Mutating a minibinder against a nuclear transport factor 2 family protein

Our target is a nuclear transport factor 2 family protein from Actinomycetes.

Target sequence: MGYQPSDEDLKSVEAWFAEYDALAEQGAIEQLADLAVFPMNLATDVPGGRAAVRQWTREEYVEAMRQAMGGGTAGLDLRSVRTPHFVSENLVVVETEATMTVDGRTESMSYVDLLVRTEDGWAFQTMVQGGWGHGWPVAKRG

Starting binder: SEELENLLRTVRSDAAAASAGKLTPAEIDRRAREGMQALRPFVTFFHGGGEQVRQVADALKELIRN

Structure prediction before any mutation:
């Protein structure tokens, strides 16, 4: 039904996420920003039974990530399983099932991203994740 | 974020109540689960990092260990 990804398509997304995860582990914020398209769309839940959306510039993304990563790693075990769904040759909706472990207890959640093909390769353009609220991942104004 | 600050306050209060013997094991389990569920979106976005995430995780560990 629709576009059927080749093995090459699937491997390209897998390799891209391997690079993304390595950069995130290193805290390489500017290089992570190079793996996204700006303005980047964000969508989440807010109180009152509805959703909110916003866009970040590259500068907003970088500032948010510096604030988030400046406190060091929390020592949490986080594991992700990603399932790409090719909408078309150049548009992939990626479902991620993430599992967090704290002191032997686990909690899982799913979230969705839009990955788009650019002349420089794949890049994030939209992130959809419930539970951020009005503070978004980082409360900032700038 | 305001949400993370509120969560930290809630989990620390729960951990204190557990240490004072005011919570049953079932209440501890429920509050730990709820706290972890609320923390998840920030852990996934920040790849497990961030000072506020660490503080909440530490408070959850204290709650769980009672």

Every structure and every effect on binding that follows comes from a computer prediction, and none has been measured.

We begin with two mutations in the binder's third helix, A57K and I64D, and the design ranks worse. Lys57 keeps alanine's contact with target Leu76 and adds Val102. Asp64 forms a salt bridge with target Arg105, but gives up isoleucine's packing against that residue and Asp103. The new charge pair may not repay that loss. The starting binder remains our baseline, the best design so far.

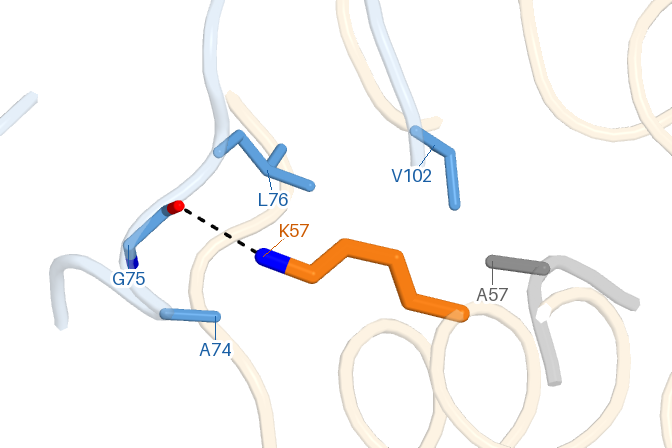
A57K near target Leu76 and Val102, with the old side chain gray, the new one orange and target residues blue. Only one of the repeated predictions is pictured each time, with dashes for its possible hydrogen bonds; only those that persist from model to model count as bonds in the text.

In the second helix, R40L with F46Y is predicted to be beneficial. Arg40 had a salt bridge to target Glu107 and a hydrogen bond to the Ser108 backbone. Leucine loses both, but touches target Met100 as well as Met109. Tyr46 keeps target Ala68 while trading Pro137 and Val138 for Ala64 and Met65. Nonpolar contact with methionines could explain a gain at either site. We carry both mutations forward.

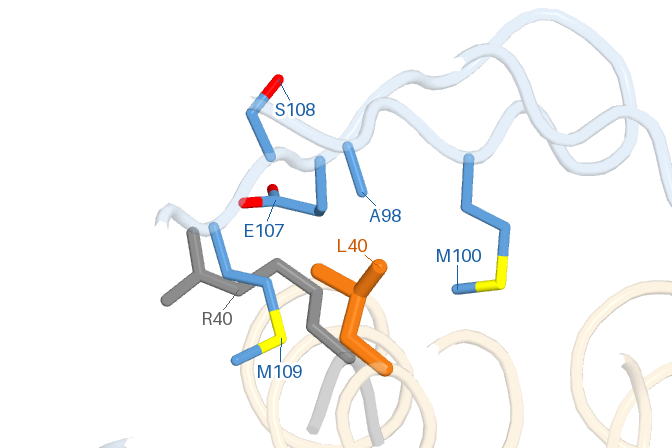
R40L among target Met100, Glu107, Ser108 and Met109.

Next come H47I and K61N, and the modelled interface deteriorates sharply. His47, in the binder's loop, hydrogen-bonds to target Tyr20 and rests against Ala24 and Met69, whereas isoleucine cannot make that bond and meets only Ala68. The shorter Asn61 also loses most of lysine's contact with target Val102, so either change could be costly.

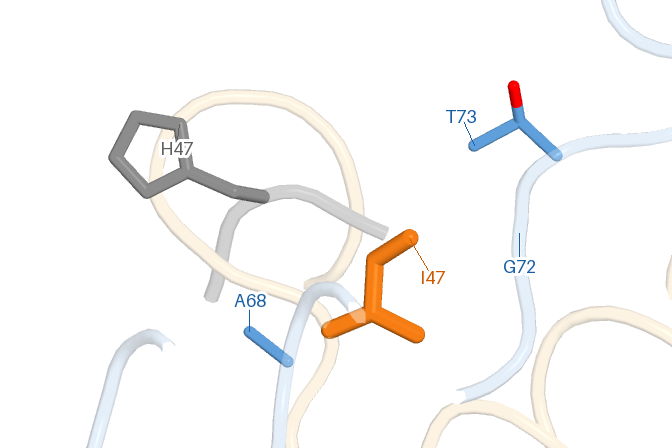
H47I near target Ala68, Gly72 and Thr73, with the old binder laid onto the new pose.

G49I, on its own, gives a poorer predicted binder. The glycine only grazes the target around Ala68 to Thr73, and isoleucine adds packing against Met69. Since added contact does not help, the binder's loop may need glycine's small size or backbone freedom.

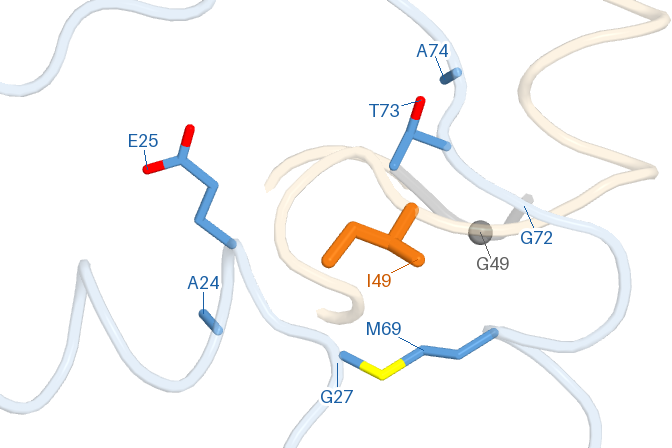
G49I beside target Met69, Gly72 and Thr73.

Pairing H47I with V53L is predicted to be deleterious. This time Ile47 touches target Ala24 and Met65, but the hydrogen bond to Tyr20 is again missing, which suggests that histidine's polar ring matters. Val53 had only brushed target Leu76, and leucine finds no lasting partner.

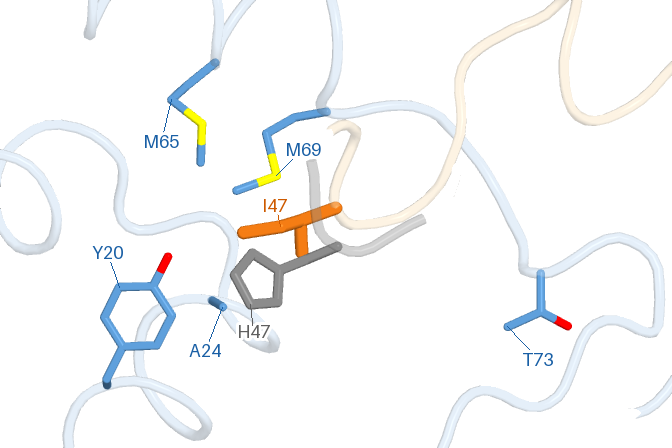
H47I with target Tyr20, Ala24 and Met65.

Now we combine L40F with G49I, and the design ranks far worse. Phe40 extends leucine's contacts to target Ala98 and Thr99, but binder Gln37, Leu39 and Pro41 each lose packing, and Ile49 hardly reaches the target. The larger ring may displace its neighbours, adding to the cost we saw for G49I alone.

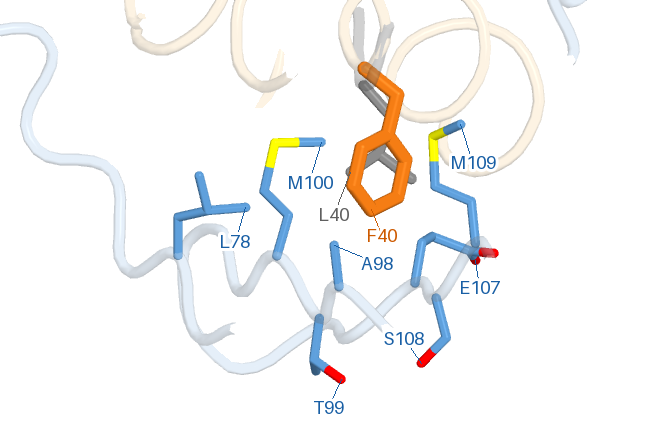
L40F against target Ala98, Thr99, Met100 and Met109.

R33S is predicted to be neutral. Arginine lay against target Glu107, and serine hydrogen-bonds to it instead, apparently an even exchange. The baseline keeps Arg33.

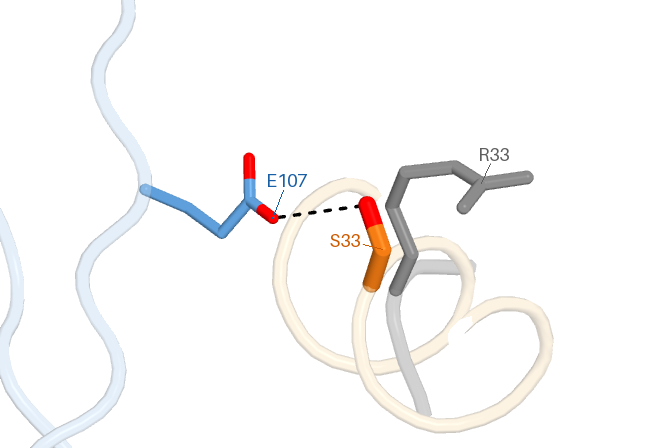
R33S next to target Glu107.

With D29N and L40D, we get a much poorer predicted binder. Asn29 reduces a salt bridge with target Arg105 to a hydrogen bond. Asp40 loses leucine's contact with target Met100 and puts a negative charge beside Glu107. Weaker attraction and new repulsion may both contribute.

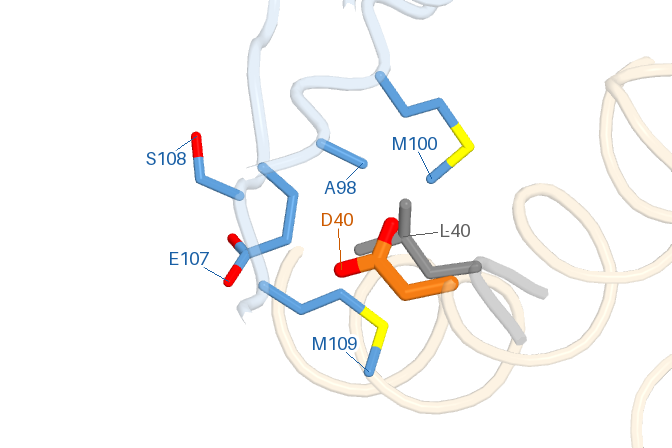
L40D near target Met100, Glu107 and Met109.

E3D together with F42A leaves the ranking about the same. Either acid at binder position 3 touches target Gly135. Phe42 has no consistent contact in the baseline, while alanine meets target Trp132, so the binder's ring seems dispensable here. Neither mutation is kept.

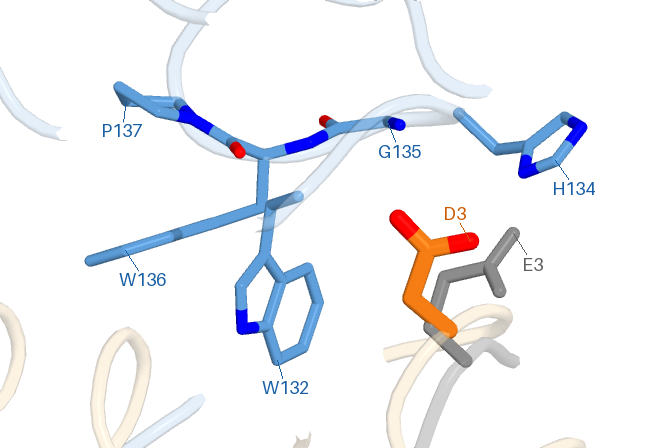
E3D near target Trp132, His134 and Gly135.

The adjacent mutations L39F and L40F are predicted to be damaging. Both rings reach further than the leucines, Phe39 to target Leu76 and Phe40 to target Leu78, Ala98 and Thr99. Meanwhile, binder Thr44 loses target Met109, and binder Phe45 loses target Leu42 and Met127. Extra bulk again appears to disturb packing along the helix.

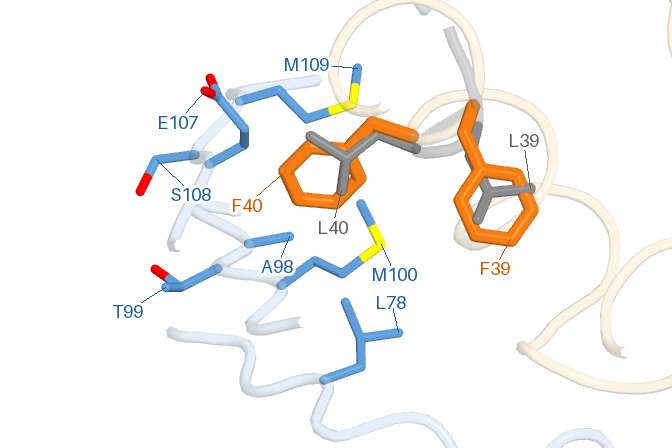
L40F and L39F with target Leu78, Ala98, Met100 and Met109.

The design carrying L39K and G49L ranks far worse. Its position on the target is too uncertain for us to read new contacts. Plausibly, a charge is unwelcome where Leu39 lay against target Met100, and leucine suits the glycine loop no better than isoleucine did.

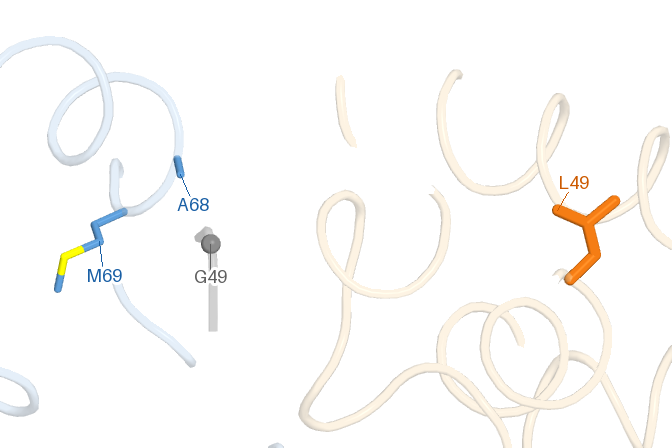
G49L near target Ala68 and Met69, with the variant laid onto the earlier design's pose.

In the third helix, E51D and R54Q are predicted to be tolerated. Either acid at position 51 only skims the target loop around Gly70, and Gln54 loosens arginine's contact with target Ala74. These positions look peripheral, and the baseline stands.

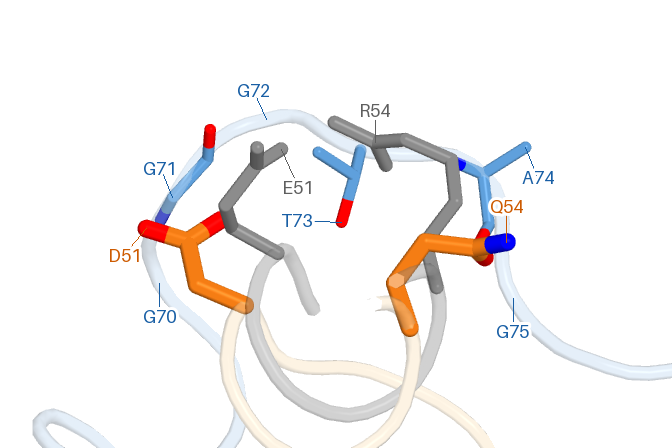
E51D and R54Q along the target stretch from Gly70 to Gly75.

When we make G50W, the modelled interface deteriorates. Gly50 forms backbone hydrogen bonds with target Ala68 and Gly72. Tryptophan keeps the Ala68 bond and leans on that residue, but loses the bond to Gly72. Here too, backbone fit seems to matter more than added surface.

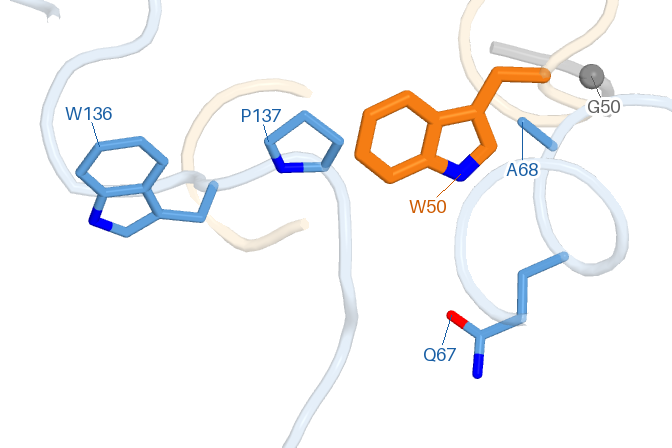
G50W near target Ala68, Trp136 and Pro137, with the old binder laid onto the new pose.

T44V ranks about level with the baseline. Valine has nearly threonine's shape and keeps the packing against target Met109 and Tyr111, but lacks the hydroxyl that bonds to Gln129. Shape may therefore count for more than that bond. We stay with Thr44.

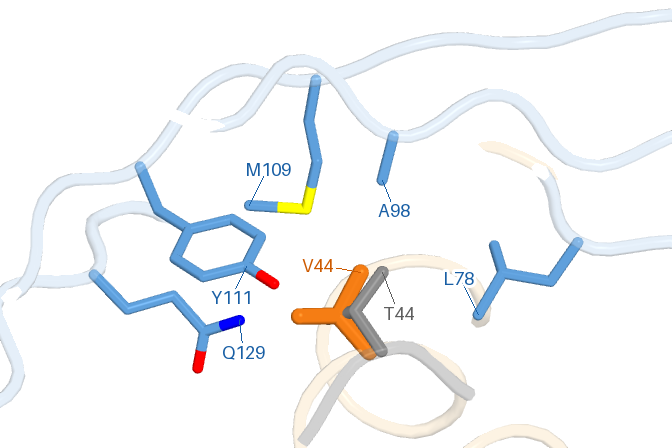
T44V among target Met109, Tyr111 and Gln129.

Back in the first helix, E3Y gives a better predicted binder. Glutamate touched target Gly135, yet tyrosine has no persistent target contact. Binder Thr44 does pick up target Leu78, but the contacts do not really explain the gain. Tyr3 joins the baseline.

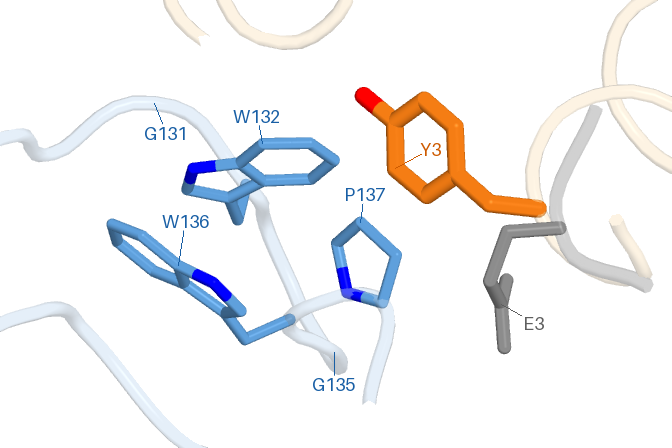
E3Y near target Trp132, Gly135 and Pro137.

R33G with R65K is predicted to be neutral. Gly33 gives up packing against target Glu107, and Lys65 loses arginine's salt bridge to target Asp103. New contacts from binder Asp29 and Ala32 to target Arg105 may compensate. We keep both arginines.

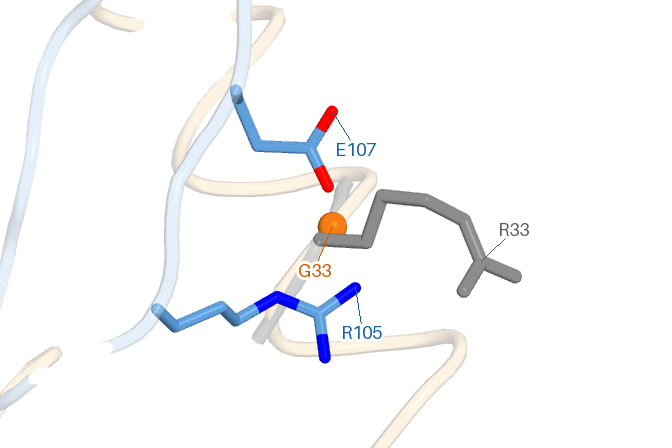
R33G beside target Arg105 and Glu107.

For F42L and F45D together, the prediction is deleterious. Phe45 sat among target Leu42, Trp56, Met127 and Trp132, a hydrophobic pocket ill suited to a charge. Aspartate loses those contacts and hydrogen-bonds to target Tyr20, while binder His47 loses its own hold on that tyrosine. The binder's new Leu42 also makes only faint contact with target Trp132. The vacated pocket is a likely cause, though the pair does not isolate it.

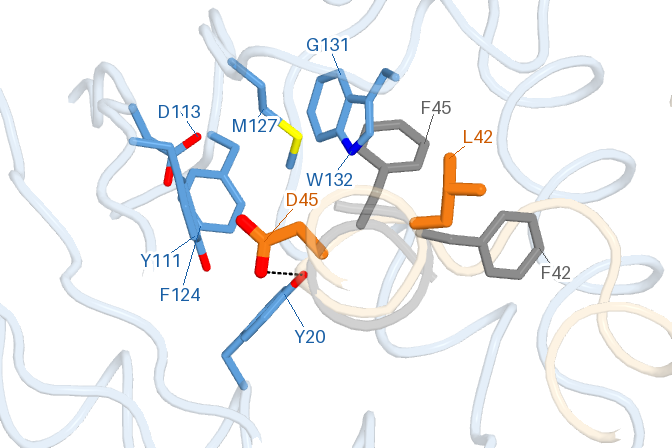
F45D and F42L with target Tyr20, Met127 and Trp132.

With A32I and P41A, the modelled interface improves. Ile32 lies against target Arg105, which alanine scarcely reached. Ala41 keeps the contact with target Met109 and the backbone hydrogen bond to Gln129, while dropping proline's contacts with Gly131 and Trp132. The gain could come from the added packing, from removing a proline within a helix, or from both. Both mutations are kept.

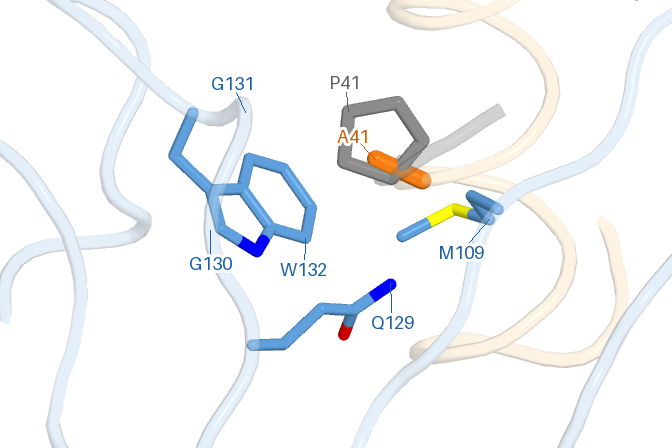
P41A near target Met109, Gln129 and Trp132.

That makes this the best design overall. It carries E3Y, A32I, R40L, P41A and F46Y, ranks far better than the start, and has a confidently predicted interface.

Final binder: SEYLENLLRTVRSDAAAASAGKLTPAEIDRRIREGMQALLAFVTFYHGGGEQVRQVADALKELIRN

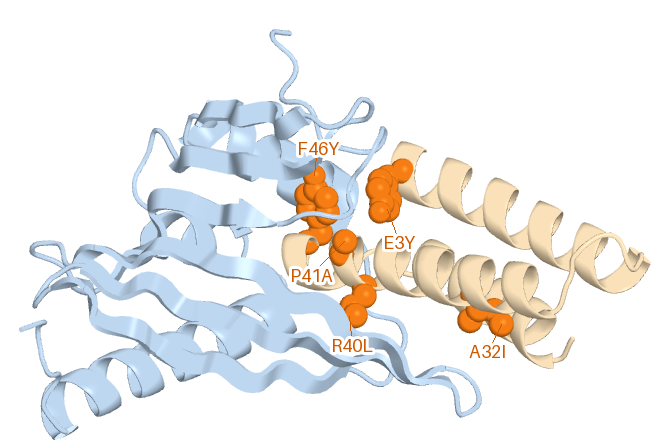
The whole final complex, with the target pale blue, the binder pale orange and side chains that differ from the start as orange spheres.

So what does this target want? The predictions favor a largely nonpolar face on the binder's second helix. Met36, Leu39, Leu40 and Val43 cover the target surface around Leu76, Met100 and Met109, although positions 36 and 43 are untested. Phe45 fills the hydrophobic pocket, Tyr46 lies against target Met65, and position 44 takes a small branched side chain. Leu40 with Tyr46, and Ile32 with Ala41, are supported as pairs. Only Tyr3 shows a predicted benefit alone, for unclear reasons.

In the binder's loop, the predictions favor a histidine at 47 that can bond to target Tyr20, and glycines at 49 and 50. Binder Asp29 and Arg65 complement target Arg105 and Asp103, though position 65, like 33, 42, 51 and 54, appears to allow some change. The things to avoid are bulk at the loop glycines and, judging from paired mutations, aromatic rings at 39 and 40 or charges at 39, 40, 45 and 64.